A binder for this site faces two kinds of chemistry: a helical surface that mixes charged and aromatic side chains, and an extended loop rich in lysine, arginine and phenylalanine. Polar groups buried on either surface need partners to replace the water they lose. The target is a helix-turn-helix domain from Eubacteriales, and the binder is a helical minibinder of 74 residues. All structures and changes in binding described here come from computation, not experiment.

Target sequence: MVANRAYKFRIYPNDEQKILFAKTFGCVRMVYNHWLDRKIRQYEENKTNVTYTICAKEMAAMKKTEEYGFLKEIDSIALQQSLRHLDTAFQNFFKQPKTGFPRFKSKKRNKNSYSTLCINENITLSNGYLRLPKIGQIRLKQHRSVPDEYRLKSVTVSQTPSGKYYASILFEYEDQV

Starting binder sequence: DEEEDNLRFNRFVRQLLFSAGDVKLYKKILRELTKFIESLPPEQKEEFAENLKYFKRRYKEIKKKHEEEEEKKQ

Predicted complex (target, then binder):
């Protein structure tokens, strides 16, 4: 039986990495808001949802334009995850009466955060360093060991209001009875 | 309470989504939503602020589109 476990570690990015984290936080927020607007407009006009697949194709096309080419600097999986989180929130609003409507994000009100996935070993945790796409090797304070058989699945990077950085790392493992 | 306030906000949003073809109805619903949000404690008001700002902008766009369509009929 497959089970999941999350570990939260403090990370210590250098100045260049902090700049790219700030850009990433801003871009995932912009992507979320852009496609929330797109979904609202579609629903107003046609009473239908713009699926994740369509949003992702539109984003790929938008990256090819000069105006939005800066998105190519950002971990593409992080941008895709922003679209997935939005799609889930939008669908849940319509499926679950008590679920709130997705909220537009702002830098002032929303925590700086993004999520990304480990695909083809693009993310590693080894020797006190976390390696993330585009960001590179980041020093990590590891107070707890992670069993060798655990498979790294995803990372959520966050920054607190005080400016501290954390990585929440999700692992998958075989649950032995 | 917060759960009731969230449910009321959700109801306003549903009404807006179904009223985009009727500029006068959209404006009326938006006015009532604005009144509701402004009656909330500051922390709850902040929670809905970005969405309220968004729908105010949508109204302006819907109104402009309606006015352009009326001009074409002349």
């Amino acid at each position: 039986m497959v089970a999941n476990r999350a570990y939260k570690f403090r990370i210590y990015p250098n100045d260049e990495q902090k700049i790219l984290f700030a850009k990433t936080f801003g871009c995932v927020r912009m992507v979320y808001n852009h496609w929330l607007d797109r979904k609202i407009r579609q629903y107003e006009e046609n009473k239908t949802n713009v699926t994740y697949t369509i949003c992702a194709k539109e984003m790929a096309a938008m990256k090819k334009t000069e105006e939005y080419g800066f998105l190519k600097e950002i971990d593409s999986i992080a941008l895709q995850q922003s679209l997935r989180h939005l799609d889930t929130a939008f669908q849940n609003f319509f499926k679950q009466p008590k679920t709130g409507f997705p909220r537009f994000k702002s830098k002032k009100r929303n925590k700086n955060s993004y999520s990304t996935l480990c695909i083809n070993e693009n993310i590693t945790l080894s020797n006190g360093y976390l390696r993330l796409p585009k960001i590179g090797q980041i020093r990590l304070k590891q107070h707890r060991s992670v069993p060798d058989e655990y498979r790294l699945k995803s990372v959520t990077v966050s920054q607190t209001p005080s400016g501290k950085y954390y990585a929440s790392i999700l692992f998958e493992y075989e649950d032995q009875v | 309470d917060e759960e009731e306030d969230n449910l009321r906000f959700n109801r306003f949003v549903r009404q807006l989504l179904f009223s985009a073809g009727d500029v006068k109805l959209y404006k009326k619903i938006l006015r009532e939503l604005t009144k509701f949000i402004e009656s909330l404690p500051p922390e709850q008001k902040e929670e809905f602020a970005e969405n309220l700002k968004y729908f105010k902008r949508r109204y302006k766009e819907i109104k402009k589109k309606h006015e352009e369509e009326e001009e074409k009929k002349q």

Each design applies one or more substitutions to the parent, the best binder up to that point. Substitutions always refer to the binder.

## Design 1: position 51

In p.Asn51Tyr, the residue replaced is a helix 3 asparagine that hydrogen-bonds to the backbone of target Pro102 and Phe104. The substitution is predicted to weaken binding. Tyrosine bonds to the backbone of target Phe101, Pro102 and Arg103, but not Phe104, and binder Asn6 and Glu50 lose their contacts with the loop. The ring is probably too bulky for this close approach, and the parent is retained.

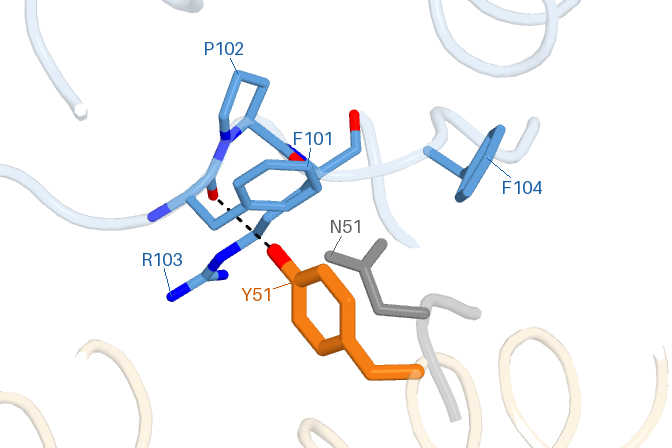
The p.Asn51Tyr site near target Phe101 to Phe104, with the old side chain in gray, the new one in orange and target residues in blue. The close-ups each come from a single predicted structure, whose polar contacts are dashed; only those that persist from model to model count as bonds in the text.

## Design 2: position 12

The substitution p.Phe12Leu alters a helix 1 residue with no persistent target contact. Predicted binding is essentially unchanged. Leucine also stays clear of the target, which may explain the tolerance, although binder Phe55 slips away from target Ile40. The substitution is not kept.

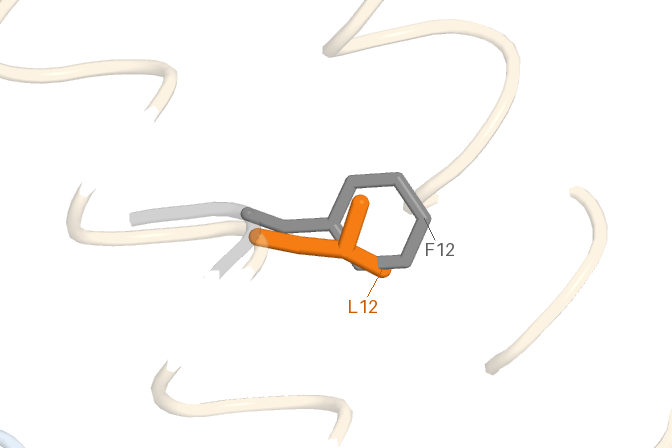
The p.Phe12Leu site, with no target residue near enough to draw.

## Design 3: position 13

With p.Val13Lys, a lysine replaces the helix 1 valine that rests against target Phe101. This design is predicted to bind much worse and is discarded. The binder adopts a different pose, with lysine hydrogen-bonding to the backbone of target Phe93, Gln96 and Pro97. A long, charged side chain seems poorly suited to this aromatic patch, even when it finds polar partners.

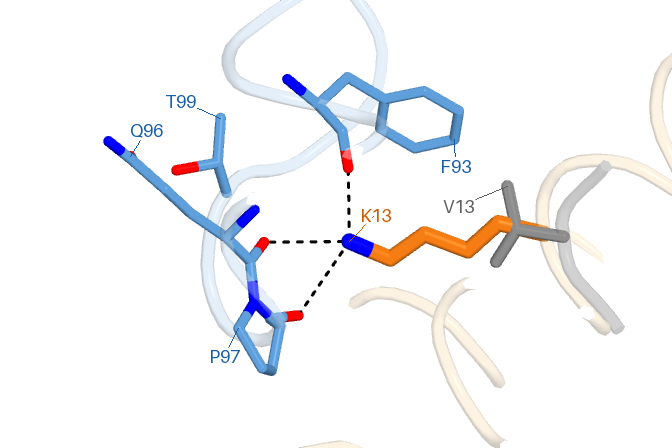
The p.Val13Lys site near target Phe93, Gln96, Pro97 and Thr99, with the old binder superimposed on the new pose.

## Design 4: positions 50 and 58

Both substitutions in p.Glu50Lys + p.Arg58Lys lie in helix 3. Glu50 contacts target Phe104 and Ser106, while Arg58 lies against the like-charged target Arg41 and forms a salt bridge with target Glu44. Together they are predicted to diminish binding sharply, so the parent stands.

Lys50 keeps Phe104 but exchanges Ser106 for target Lys105. Lys58 retains the salt bridge and the nearby like charge without nestling against Arg41. Binder Tyr26 and Phe55 also lose contact with target Glu44 and Ile40, respectively. Reversing a charge beside a basic loop is a plausible cost, but the two effects cannot be separated.

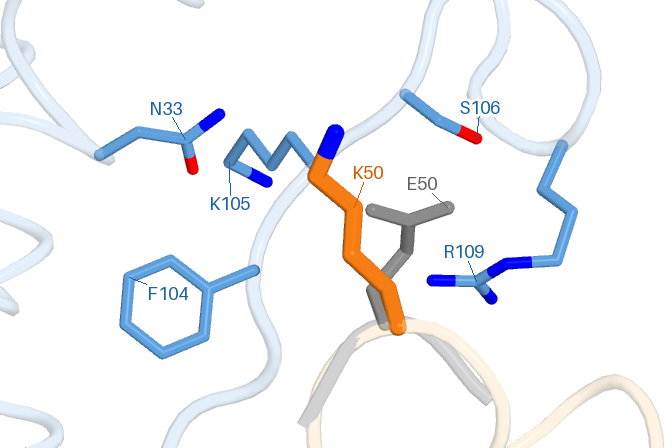
The p.Glu50Lys site with target Asn33, Phe104, Lys105, Ser106 and Arg109.

## Design 5: positions 46 and 55

The pair p.Glu46Asp + p.Phe55Met changes Glu46, whose backbone hydrogen-bonds to target Arg109, and Phe55, which leans on target Ile40. Binding is predicted to weaken greatly, and neither is adopted. Asp46 only grazes Arg109, and Met55 has no lasting target contact. The shorter acid may shift the start of helix 3, or the missing ring may loosen local packing, and either could be responsible.

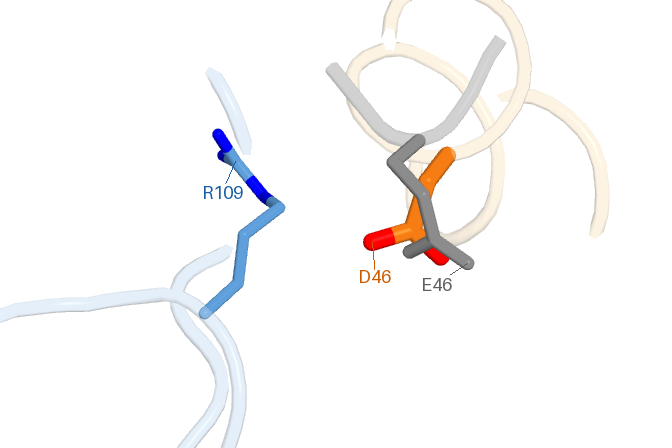
The p.Glu46Asp site beside target Arg109.

## Design 6: positions 47 and 50

In p.Glu47Asp + p.Glu50Phe, the first position supplies a salt bridge to target Arg103 and the second touches target Phe104 and Ser106. The design is predicted to bind worse and is set aside.

Asp47 scarcely reaches Arg103 or Arg109, and Phe50 contacts only Phe104. Binder Glu46 gains a salt bridge to target Arg109, while binder Asn51 settles against target Phe104 but loses its bond to Pro102. Shortening one acid and removing another probably worsens the match to the basic loop, though neither change is tested alone.

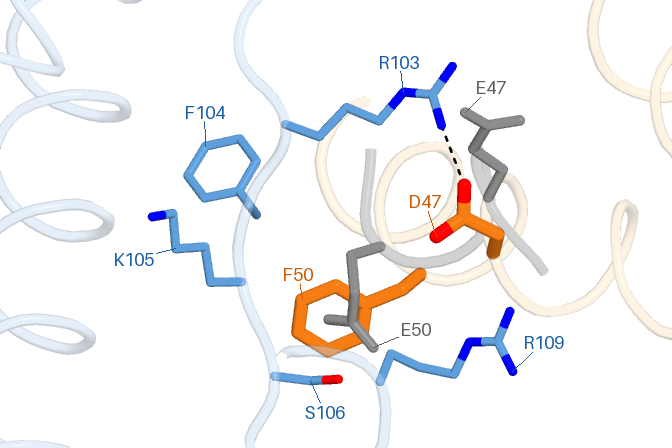
The p.Glu47Asp + p.Glu50Phe sites with target Arg103 to Ser106 and Arg109.

## Design 7: position 48

The substitution p.Phe48Glu replaces a helix 3 ring that lies against target Arg103. It is predicted to strengthen binding, and this design becomes the parent. Glu48 forms a salt bridge with Arg103, suggesting that this arginine is better served by an opposite charge than by an aromatic face.

Nearby contacts also adjust. Binder Asn10 gains a hydrogen bond to the backbone of target Pro97 and leaves Gly100. Binder Asn6 loses its bond to Arg103, and binder Glu47 fits less closely against that arginine while keeping its salt bridge.

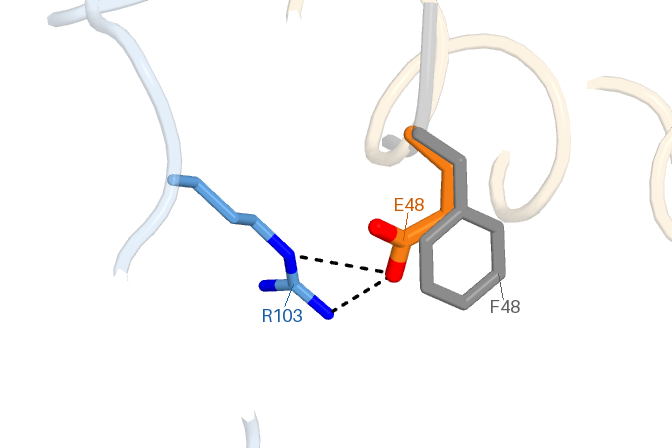
The p.Phe48Glu site beside target Arg103.

## Design 8: position 6

With p.Asn6Asp, an acid replaces a helix 1 residue that has no regular target contact in the new parent. The change is predicted to diminish binding severely and is dropped.

Asp6 merely brushes target Arg103. Binder Phe9 and Asn10 gain contacts with target Arg103 and Gly100, respectively, but Asn10 loses its backbone partners at target Pro97 and Thr99, and binder Glu3 loses a salt bridge to target Lys98. An extra charge without a firm partner may disturb how helix 1 meets the loop.

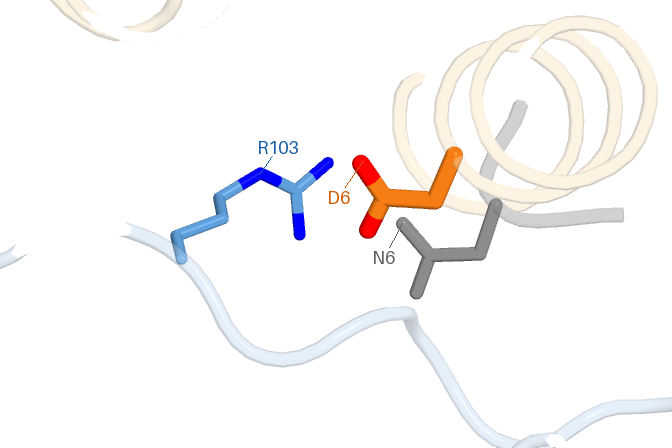
The p.Asn6Asp site near target Arg103.

## Design 9: positions 17 and 55

The pair p.Leu17Ile + p.Phe55Leu alters Leu17, seated against target Tyr43 and Phe94, and Phe55, now only marginally touching target Ile40 and Phe101. The result is predicted to bind far worse, leaving the parent in place.

Ile17 keeps Tyr43 but trades Phe94 for target Glu44, Leu55 makes no sustained target contact, and binder Val13 parts from target Phe93. Isoleucine branches nearer the backbone and may fit the aromatic patch less well, although the loss of Phe55 could also contribute.

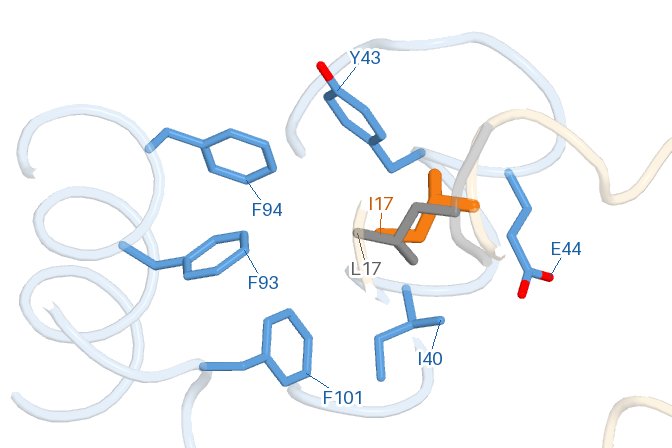
The p.Leu17Ile site with target Ile40, Tyr43, Glu44, Phe93, Phe94 and Phe101.

## Design 10: positions 18 and 21

In p.Phe18Met + p.Gly21Lys, Phe18 of helix 1 contacts target Tyr43 and Lys47, whereas Gly21 in the following loop has no consistent target partner. The pair is predicted to boost binding, and both substitutions pass into the next parent.

Met18 keeps only the Lys47 contact. Lys21 lies along target Glu45 and hydrogen-bonds to its backbone. Extending the interface with a lysine at this acidic edge may help, but the gain cannot be assigned to either substitution alone.

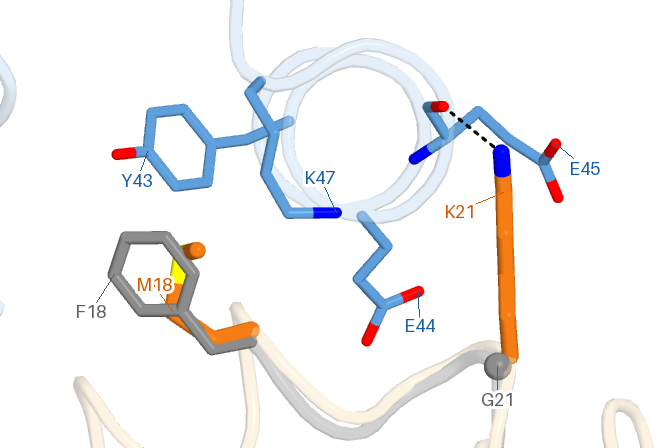
The p.Phe18Met + p.Gly21Lys sites with target Tyr43, Glu44, Glu45 and Lys47.

## Design 11: position 57

The substitution p.Arg57Met removes a helix 3 charge that does not regularly meet the target. It is predicted to leave binding about the same and is not retained. Methionine just skims target Arg41, apparently too lightly to matter.

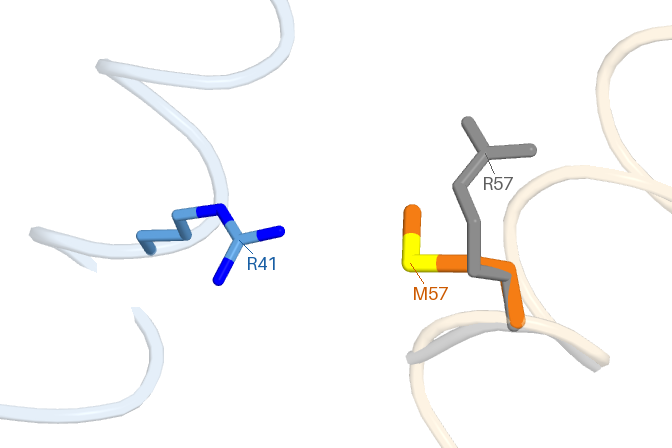
The p.Arg57Met site near target Arg41.

## Design 12: position 72

With p.Lys72Ala, a side chain near the end of helix 3, out of contact with the target, is shortened. No appreciable change in binding is predicted, and the parent remains. Alanine is likewise uninvolved, consistent with a position outside the interface.

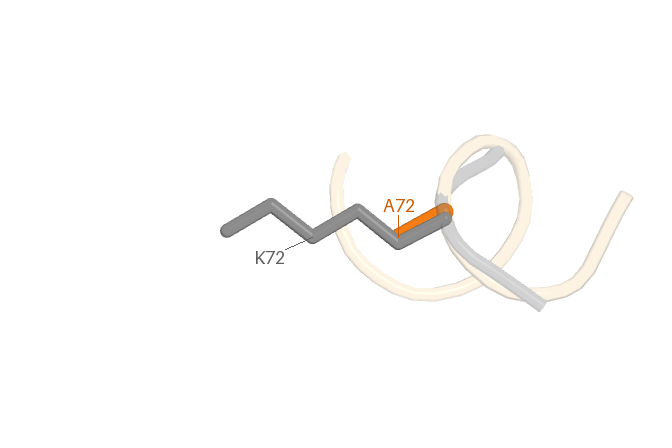
The p.Lys72Ala site, with no target residue within drawing range.

## Design 13: positions 51 and 64

The pair p.Asn51Ser + p.Lys64Ala combines two helix 3 changes. Asn51 bonds to the backbone of target Pro102 and Phe104 and rests against Arg103, while Lys64 lacks a stable target contact. The design is predicted to bind much worse and is rejected. Ser51 has only a faint contact with Arg103, and Ala64 stays off the target. The lost hydrogen bonds are the likelier cause, though this pair alone cannot establish that.

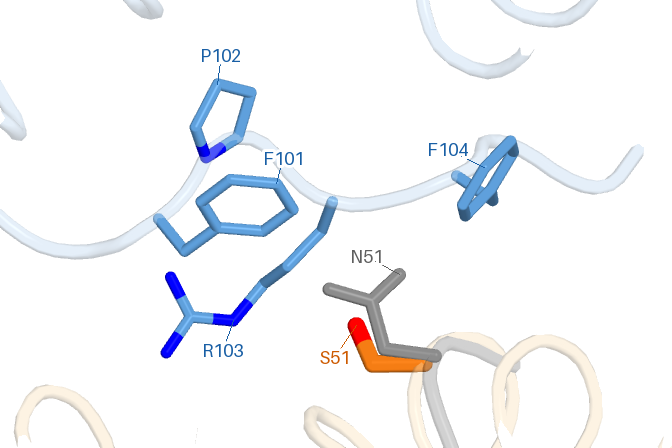
The p.Asn51Ser site in the paired design, with target Phe101 to Phe104.

## Design 14: position 51

Here p.Asn51Ser alone replaces the asparagine that bonds to target Pro102 and Phe104. It is predicted to weaken binding greatly, so it suffices for a large loss without p.Lys64Ala and is not kept.

Serine again hardly meets target Arg103, while binder Asn10 loses its bond to target Pro97 and binder Glu50 leaves target Ser106. With tyrosine also disfavored, the position appears to need the reach of asparagine and its amide, which can both donate and accept hydrogen bonds.

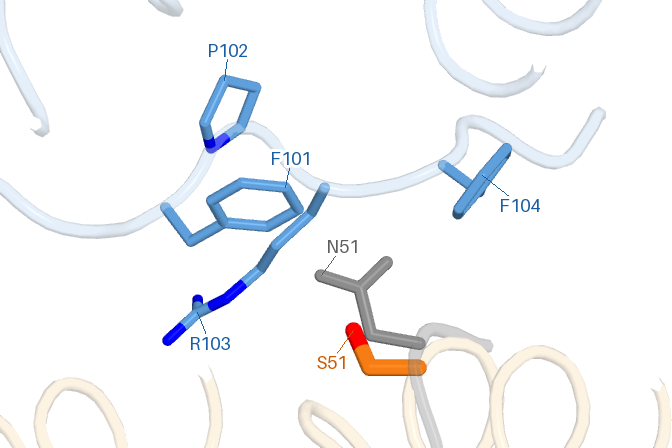
The single p.Asn51Ser substitution with target Phe101 to Phe104.

## Design 15: position 10

In p.Asn10Asp, the helix 1 residue replaced touches target Phe93 and bonds to the backbone of target Pro97 and Thr99. The substitution is predicted to diminish binding and is not adopted. Asp10 keeps Phe93 but bonds to the backbone of target Phe101 instead, and binder Phe55 regains target Ile40. Aspartate is similar in size but cannot donate side-chain hydrogen bonds to backbone carbonyls, which probably explains the loss.

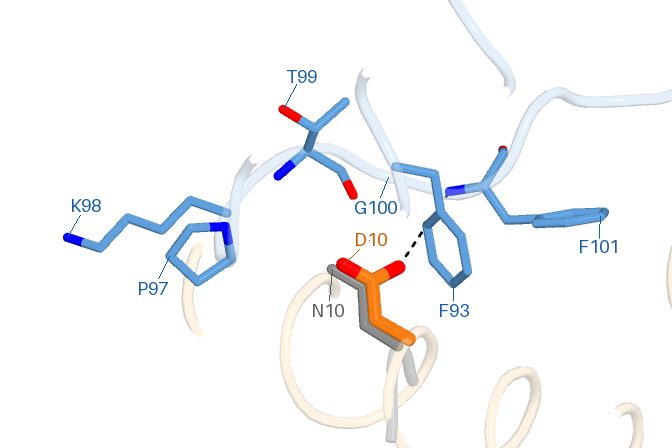
The p.Asn10Asp site with target Phe93 and Pro97 to Phe101.

## The resulting binder and its interface

The best binder overall is design 10, which carries p.Phe18Met + p.Gly21Lys + p.Phe48Glu. It is predicted to bind better than the starting sequence, and its interface is modelled with confidence.

Final binder sequence: DEEEDNLRFNRFVRQLLMSAKDVKLYKKILRELTKFIESLPPEQKEEEAENLKYFKRRYKEIKKKHEEEEEKKQ

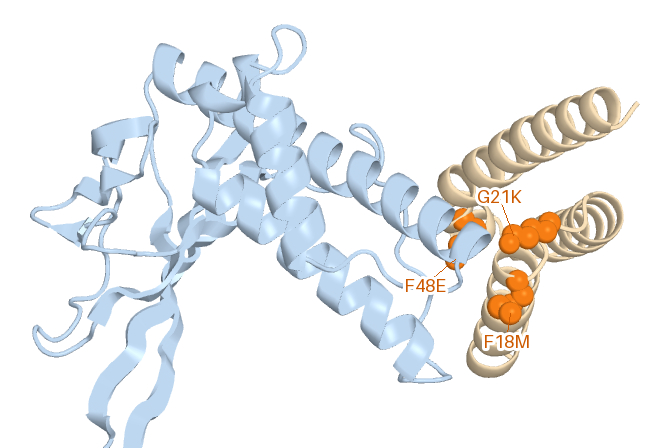
The whole final complex, with the target in pale blue, the binder in pale orange and side chains that differ from the start as orange spheres.

The predictions favor neutral amides at binder positions 10 and 51 to pair with the target's loop backbone, and glutamate at 48 to join Glu47 at target Arg103. Binder Glu3 and Glu46 meet target Lys98 and Arg109. Nonpolar binder Val13 and Leu17 cover target Phe93, Phe101, Tyr43 and Phe94, while Met18 and Lys21 are favored as a pair beside target Lys47 and Glu45. Binder Arg14, Tyr54 and Glu61 also engage target Phe93, Asp37 and Arg41, respectively, but remain untested.

The predictions disfavor lysine at binder position 13, aspartate at 6 or 10, and serine or tyrosine at 51. Changes at 17, 46, 47, 50, 55 and 58 fare poorly only in the pairs tested, so their individual requirements are uncertain. Positions 12, 57 and 72 tolerate the substitutions tried. Overall, the predictions favor close nonpolar fit on the aromatic patch, amides against the loop backbone, and acids placed where they can reach a basic partner.